Student: The target is a DUF503 domain-containing protein from Gammaproteobacteria.

Target sequence: MSDHTFCMTLLIIELLIPHAQSLKDKRSGLRGLKDRIRSRFNASVAEVGYQDKWQRSVLAVSLVSSDKRQLESNVARIRRLCAEATDLEIVSIAQEWL

Starting antibody Fv: VH: QVQLVQSGAEVKKPGASVKVSCKGSGYTFTSYIMHWVRQAPGQRLEWIGEISPRLGYTRYNQKFKGRVTLTVDISASTAYMELSSLRSEDTAVYYCARLDSEIDSLDIWGQGTLVTVSS VL: DVVMTQSPLSLPVTPGEPASISCRSSQSLLDGGGNNLLNWYLQKPGQSPQLLIYGASNRASGVPDRFSGSGSGTDFTLKISRVEAEDVGVYYCMQAFQVPDTFGQGTKVEIK

In silico complex, binder last:
Amino acid sequence: MSDHTFCMTLLIIELLIPHAQSLKDKRSGLRGLKDRIRSRFNASVAEVGYQDKWQRSVLAVSLVSSDKRQLESNVARIRRLCAEATDLEIVSIAQEWL
Amino acid sequence: QVQLVQSGAEVKKPGASVKVSCKGSGYTFTSYIMHWVRQAPGQRLEWIGEISPRLGYTRYNQKFKGRVTLTVDISASTAYMELSSLRSEDTAVYYCARLDSEIDSLDIWGQGTLVTVSS
Amino acid sequence: DVVMTQSPLSLPVTPGEPASISCRSSQSLLDGGGNNLLNWYLQKPGQSPQLLIYGASNRASGVPDRFSGSGSGTDFTLKISRVEAEDVGVYYCMQAFQVPDTFGQGTKVEIK
Repeated sequence: MSDHTFCMTLLIIELLIPHAQSLKDKRSGLRGLKDRIRSRFNASVAEVGYQDKWQRSVLAVSLVSSDKRQLESNVARIRRLCAEATDLEIVSIAQEWL
Repeated sequence: QVQLVQSGAEVKKPGASVKVSCKGSGYTFTSYIMHWVRQAPGQRLEWIGEISPRLGYTRYNQKFKGRVTLTVDISASTAYMELSSLRSEDTAVYYCARLDSEIDSLDIWGQGTLVTVSS
Repeated sequence: DVVMTQSPLSLPVTPGEPASISCRSSQSLLDGGGNNLLNWYLQKPGQSPQLLIYGASNRASGVPDRFSGSGSGTDFTLKISRVEAEDVGVYYCMQAFQVPDTFGQGTKVEIK
């Protein structure tokens, strides 16, 4: 078990883009956060909710590792990154283990 | 000018509590996570925990969990650290420090608050 | 917890000469994106810590180019190419990879 185990976790990030006045504005506002999460973590990021709304979004972030403590630390770092995203308003961040 | 200004030195008896304040100025207070770090005499720096003013999210070093409480007053741009059930080994300088999450580093530090616990 | 080990703990230097400080972590500090979550701080006498290096090798704003950081994974080095009098103080490495964040013991650099 321990020699070949891996862990997966999912973050669900609900957010607002309060100043977006088009879908183009929304995509531009989200791109920075999505790119930072993808580039800094072994993570997949997808918009999974409110795709047709200018000022709301739900992002799904999936993470995998052989080390659960690494995933917990990556989640903490993603939460830190979201807390400092000044052009977005974070409504909630929920975590599920898979 | 970005700065963190902490409350003054405290002398406490064992079993008491202390609440240290850290006022941020020159930046948007809610845009940065605040960390707390202490340094006992002759000891290394020790991370206590963090709080997001924007989200209210806290995370604590398990060594201090149950005795430390981090809070913020957004309208005053001030973070607080309260440490209860003080012991003599809690004698230390307590620092607040701002996280820059883009670089994962504590880029601005307060001047430190000496807390002395003596009978 | 990730254990950070610095060497030497005391480093007397002659002004104008180079200095080198080692920091070793008990586990790799590489994240999923290949970033080393290792920071260096300087605490000058009577002052609070100040950031010198982030991400193992990047100088913080306003830090002179005589300071450089290197290393990856578990082994990291801070170098001062030519020590000046204002460089005296205690240097700490810190890992930001795993909660709780942890610091090395510190290396006291002083002019001999």

All structures and binding outcomes here are computed predictions, not measurements.

Numbering each chain sequentially, does E to R at position 50 of VH send binding up, down or leave it flat?

Tutor: Down, and the predicted drop is large. In the reference, meaning the best design so far, VH E50 in CDR-H2 lies against R80 on a target helix and forms a salt bridge with it. The mutant has no reliable bound structure. Arginine would put one positive charge against another, which probably explains the loss.

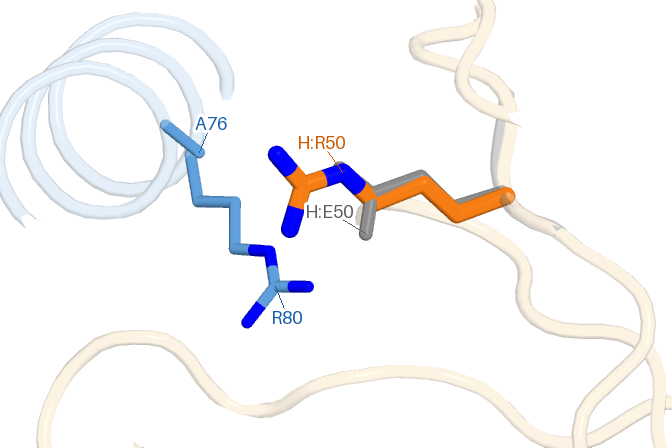
E to R at position 50 of VH is overlaid on the reference pose near target A76 and R80, with the old side chain gray, the new one orange and target residues blue. Only one of the repeated predictions is pictured each time, with dashes for its possible hydrogen bonds; the description keeps to bonds found in a majority of the models.

Student: What is the expected effect of L to K at position 99 of VH?

Tutor: It is expected to diminish binding greatly. VH L99 in CDR-H3 rests against target R80, and with lysine the binder cannot be placed with confidence. An arginine offers a hydrocarbon stem and a flat face to nonpolar neighbours, so leucine can suit it where a charged group may not.

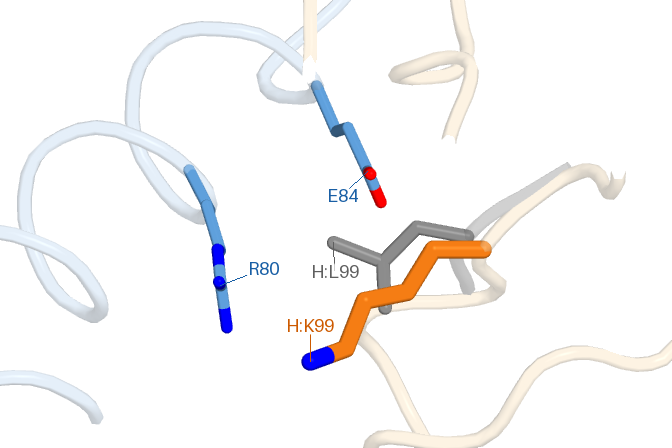
L to K at position 99 of VH is shown with target R80 and E84.

Student: Would D to W at position 31 of VL hurt binding?

Tutor: Yes, it is predicted to hurt badly. VL D31 in CDR-L1 touches the target's helical R77 and pairs with its charge. The mutant's pose is uncertain, but tryptophan cannot form that salt bridge and needs much more room.

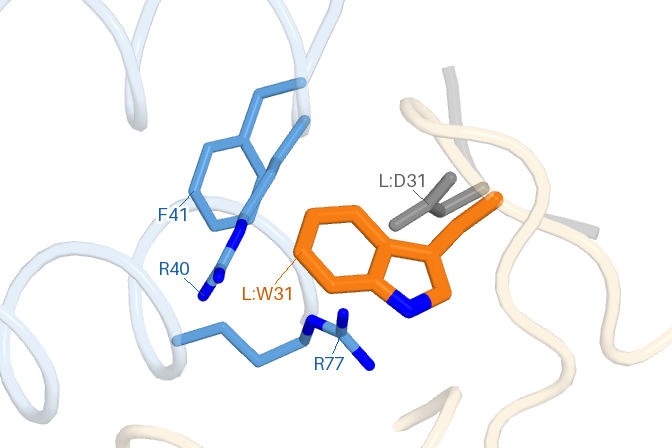
D to W at position 31 of VL is shown with target R40, F41 and R77.

Student: Is Q to H at position 98 of VL bad news for binding?

Tutor: Yes, predicted binding suffers severely. VL Q98 in CDR-L3 lies against target R69 and S73 and hydrogen bonds to R69. No dependable complex emerges with histidine. Perhaps its rigid ring cannot follow this surface as a flexible, neutral glutamine does.

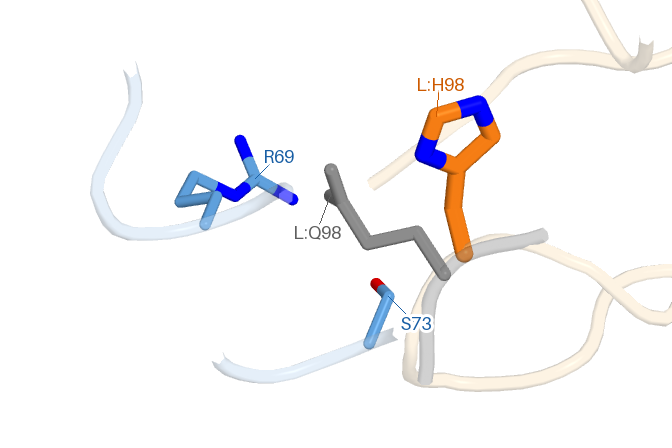
Q to H at position 98 of VL appears beside target R69 and S73.

Student: What's the verdict on L to F at position 37 of VL?

Tutor: Unfavourable, with much weaker predicted binding. VL L37 in CDR-L1 sits against target R77, while the mutant has no trustworthy pose. Both side chains are hydrophobic, so the likely problem is the size or flat shape of the ring.

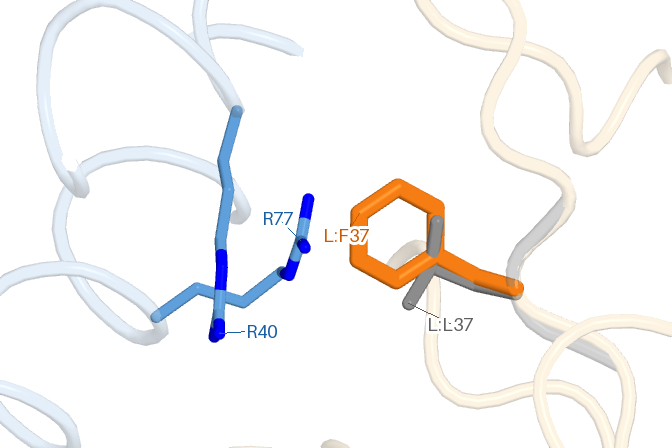
L to F at position 37 of VL is overlaid on the reference pose near target R40 and R77.

Student: Does Y to S at position 57 of VH give a better binder than the reference?

Tutor: No, it is predicted to be a far poorer one. VH Y57 in CDR-H2 leans on R79 in a target helix. Where the mutant sits is unclear, but serine is probably too short to replace the broad surface that a ring offers an arginine.

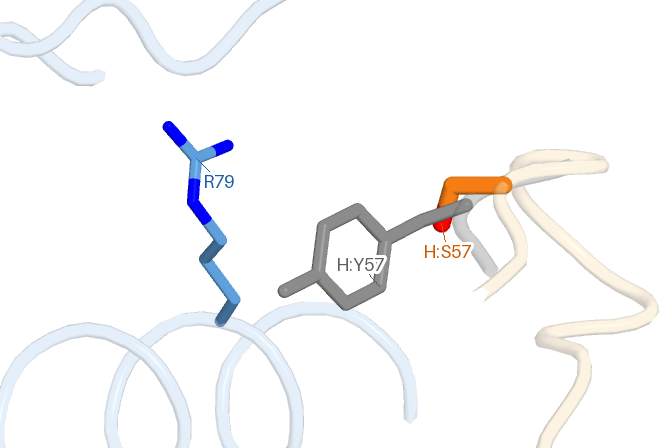
Y to S at position 57 of VH is shown with target R79.

Student: Up, down or flat for D to G at position 31 of VL?

Tutor: Sharply down, by the prediction. Glycine removes the side chain that pairs with target R77, and no convincing pose remains. Since both a bulky and a tiny replacement fare badly, the missing negative charge is the simplest shared explanation.

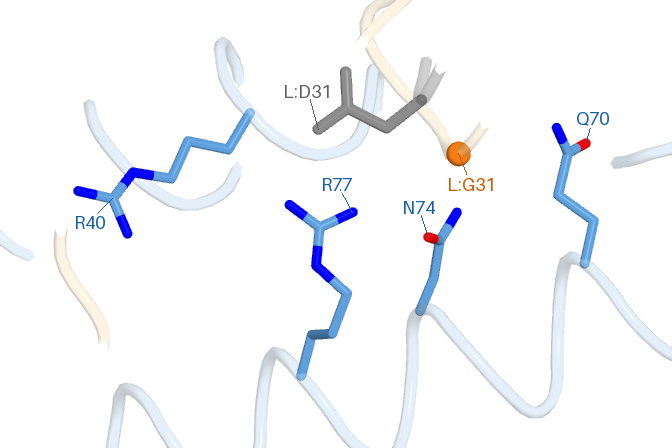
D to G at position 31 of VL appears with target R40, Q70, N74 and R77.

Student: What should I expect from L to W at position 37 of VL?

Tutor: Expect greatly diminished binding. Leucine's contact with target R77 gives way to an uncertain complex, as it does with phenylalanine. Together, the two mutants suggest that this spot accommodates a branched aliphatic chain better than a large aromatic ring.

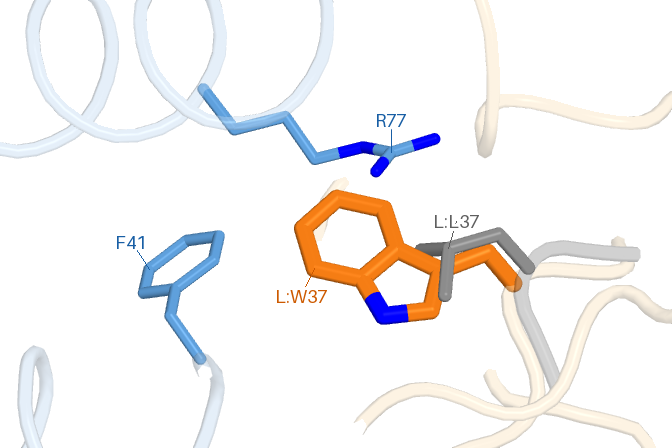
L to W at position 37 of VL is shown with target F41 and R77.

Student: Would Q to D at position 98 of VL hurt how the binder sticks?

Tutor: Yes, it is predicted to hurt. An acid near target R69 might look attractive, yet the mutant has no reliable pose to show any pairing. Aspartate and histidine may both lack the flexible reach that lets glutamine lie along target R69 and S73.

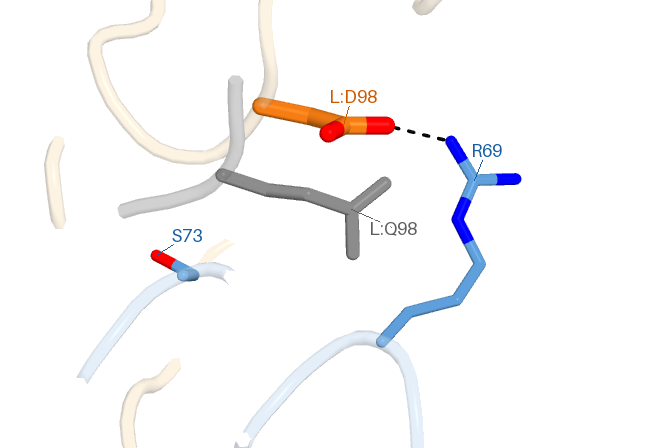
Q to D at position 98 of VL appears beside target R69 and S73.

Student: Is L to E at position 99 of VH bad news?

Tutor: Yes, computed binding suffers heavily. Glutamate could in principle turn leucine's contact with target R80 into a salt bridge, but the mutant cannot be placed reliably. With both charges disfavoured, this position seems to need a nonpolar side chain. Target R80 also already has acidic partners in VH E50 and VL D101. The starting design remains the reference.

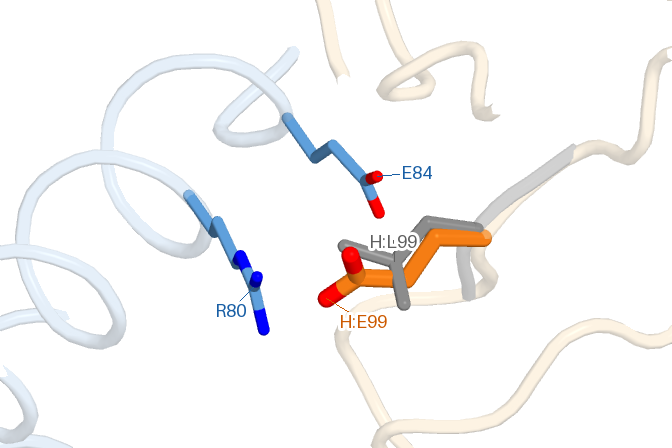
L to E at position 99 of VH is overlaid on the reference pose near target R80 and E84.

Student: What's the verdict on Y to H at position 32 of VH?

Tutor: Favourable: predicted binding improves, and this mutant becomes the reference. VH Y32 in CDR-H1 presses on the target's helical E84, whereas histidine only grazes it. Elsewhere, VH Y57 gains a hydrogen bond to the backbone of target R80, VH L99 meets target E84, and VL Q98 loses its hydrogen bond to target R69. The smaller ring may let neighbouring loops settle better, though its own contacts do not explain the gain.

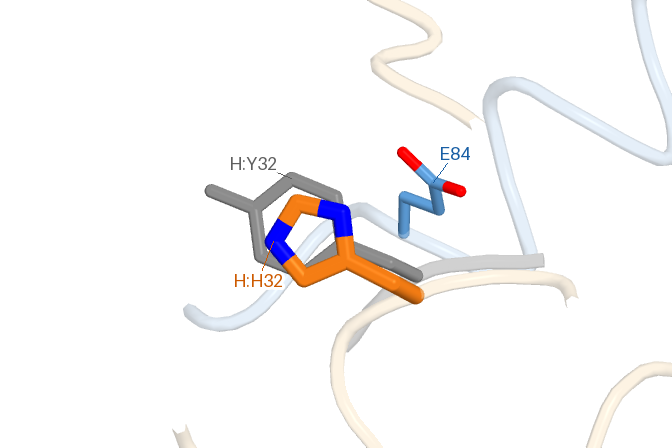
Y to H at position 32 of VH is shown with target E84.

Student: Does S to L at position 101 of VH improve on this new reference?

Tutor: No, it is modelled as a much poorer binder. VH S101 in CDR-H3 hydrogen bonds through its backbone to target R40 and E84, and its side chain touches and hydrogen bonds to E84. The mutant has no dependable pose. Leucine lacks the hydroxyl, and its bulk could also push the backbone away from its partners.

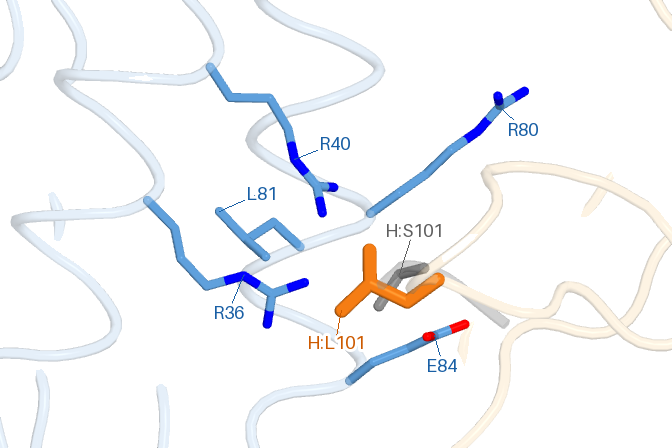
S to L at position 101 of VH appears with target R36, R40, R80, L81 and E84.

Student: Does H to F at position 32 of VH move binding up, down or neither?

Tutor: Down in the prediction, so histidine stays. Phenylalanine restores close contact with target E84, and VH S101 gains contacts with target R80. However, VH I33 loses its backbone hydrogen bond to target E84, while VH E50 and L99 lose their packing against target R80 and E84, respectively. Tyrosine and phenylalanine both trail histidine, which suggests that a smaller polar ring fits better.

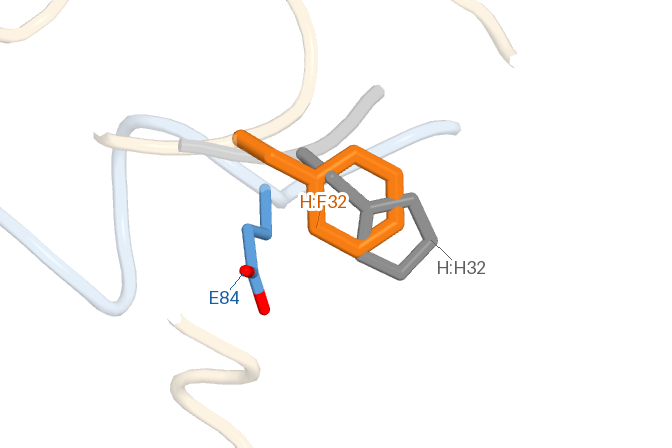
H to F at position 32 of VH is shown with target E84.

Student: What is the expected effect of I to F at position 33 of VH?

Tutor: It is expected to enhance binding, and it joins VH H32 in the reference. This CDR-H1 isoleucine touches target R80, A83 and E84, with a backbone hydrogen bond to E84. Phenylalanine instead covers target R79, R80 and A83, and VH S31 forms a backbone-to-backbone hydrogen bond with target E84. VH R54 and L55 gain packing, while VH E50, Y57 and R59 each give up a contact. The ring plausibly suits this patch of arginine stems and an alanine methyl.

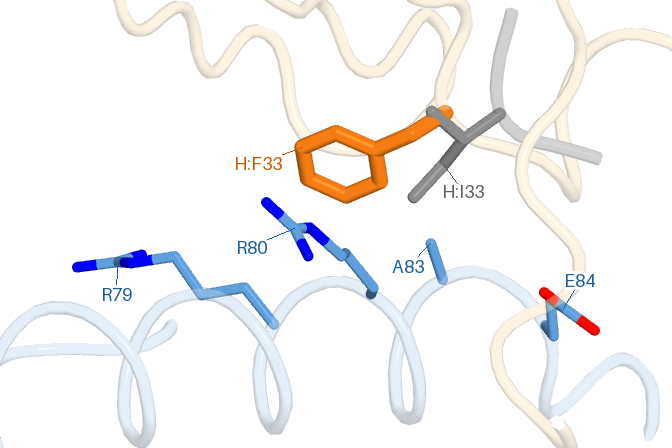
I to F at position 33 of VH appears with target R79, R80, A83 and E84.

Student: Would R to F at position 54 of VH hurt?

Tutor: Yes, it is predicted to weaken binding. VH R54 in CDR-H2 hydrogen bonds to the backbone of target C82, A83, A85 and L88, where a helix runs into a loop. Phenylalanine merely brushes target E89 and I90, and VH L55 loses contact with target R79 and A83. The end of a helix exposes carbonyl oxygens, so losing arginine's donors probably outweighs a new salt bridge between VH D104 and target R40.

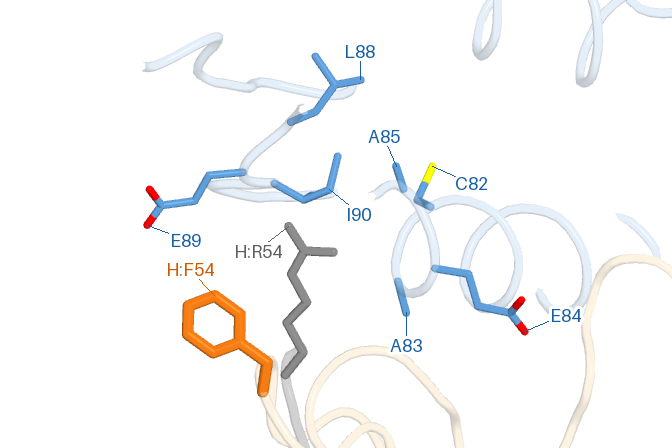
R to F at position 54 of VH is shown with target C82 through A85 and L88 through I90.

Student: Is Y to Q at position 57 of VH bad news for binding?

Tutor: Yes, modelled binding suffers. Tyrosine rests on target R79, but glutamine finds no lasting contact. VH S31, H32 and F33 lose contacts too, although VH D104 and VL Q27 gain polar ones. Taken with the serine mutant, this suggests that the ring matters and polarity alone cannot replace it.

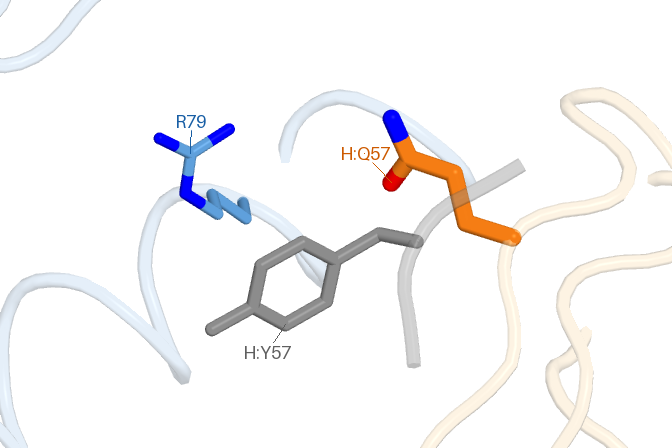
Y to Q at position 57 of VH appears beside target R79.

Student: What's the verdict on G to D at position 32 of VL?

Tutor: Favourable, with stronger predicted binding, so the substitution is carried into the reference. Glycine in CDR-L1 hardly reaches target N42 and Q70. Aspartate sits against both, hydrogen bonds to target N74, and uses its backbone to bond to Q70. VL F97 also gains contact with target R69, though VH R59 comes near the like charge of target R80. A short hydrogen-bond acceptor appears to suit this cluster of amides.

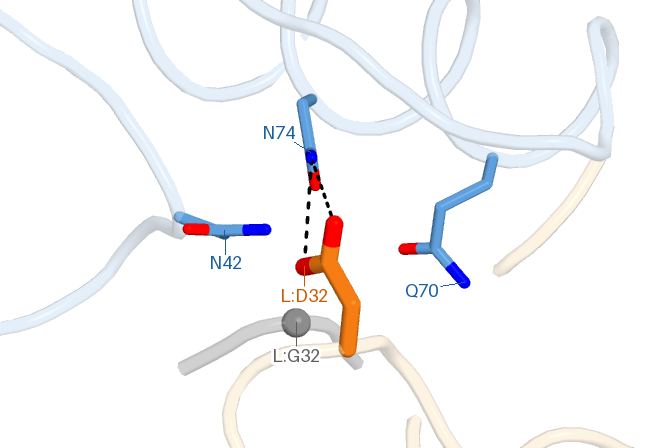
G to D at position 32 of VL is shown with target N42, Q70 and N74.

Student: Does E to D at position 102 of VH give a better binder than the reference?

Tutor: No, they are predicted to be on par, and the reference keeps glutamate. VH E102 in CDR-H3 forms salt bridges with the target's helical R36 and R40. The shorter aspartate keeps only the one to R40 and lies near the like charge of target E84. The bridge to target R36 may therefore contribute little.

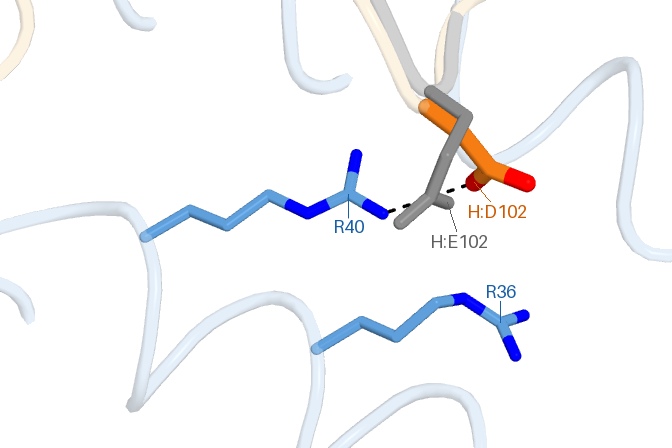
E to D at position 102 of VH appears with target R36 and R40.

Student: Which design is best overall?

Tutor: The one combining Y to H at position 32 of VH, I to F at position 33 of VH and G to D at position 32 of VL. It is predicted to bind far better than the start, with a confidently modelled interface.

Final sequence: VH: QVQLVQSGAEVKKPGASVKVSCKGSGYTFTSHFMHWVRQAPGQRLEWIGEISPRLGYTRYNQKFKGRVTLTVDISASTAYMELSSLRSEDTAVYYCARLDSEIDSLDIWGQGTLVTVSS VL: DVVMTQSPLSLPVTPGEPASISCRSSQSLLDDGGNNLLNWYLQKPGQSPQLLIYGASNRASGVPDRFSGSGSGTDFTLKISRVEAEDVGVYYCMQAFQVPDTFGQGTKVEIK

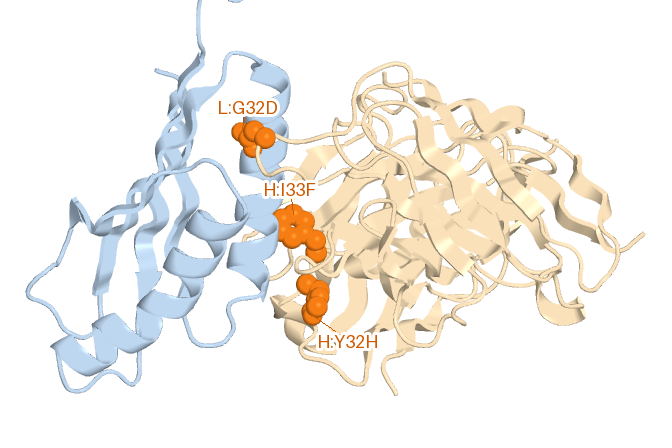
The whole final complex shows the target in pale blue, the binder in pale orange and the side chains that differ from the start as orange spheres.

Student: What does this target want from a binder?

Tutor: The predictions favour meeting its arginine-rich helices with both acids and well-fitted nonpolar surfaces. The acids belong at VH 50, facing target R80, and VL 31, facing target R77. Either glutamate or aspartate serves at VH 102, near target R40. For packing, the predictions prefer leucine at VH 99 and VL 37, and aromatic rings at VH 33 and 57 around target R79.

They also favour specific polar residues: arginine at VH 54 for the target's exposed backbone, serine at VH 101 and histidine at VH 32 beside target E84, glutamine at VL 98 by target R69, and aspartate at VL 32 among the target's amides.

They argue against a positive charge at VH 50, either charge at VH 99, extra bulk at VL 37 or VH 101, and removing the acid at VL 31, the donors at VH 54 or the ring at VH 57. A nearby target arginine is not reason enough to add an acid, since doing so at VH 99 or VL 98 lowers predicted binding.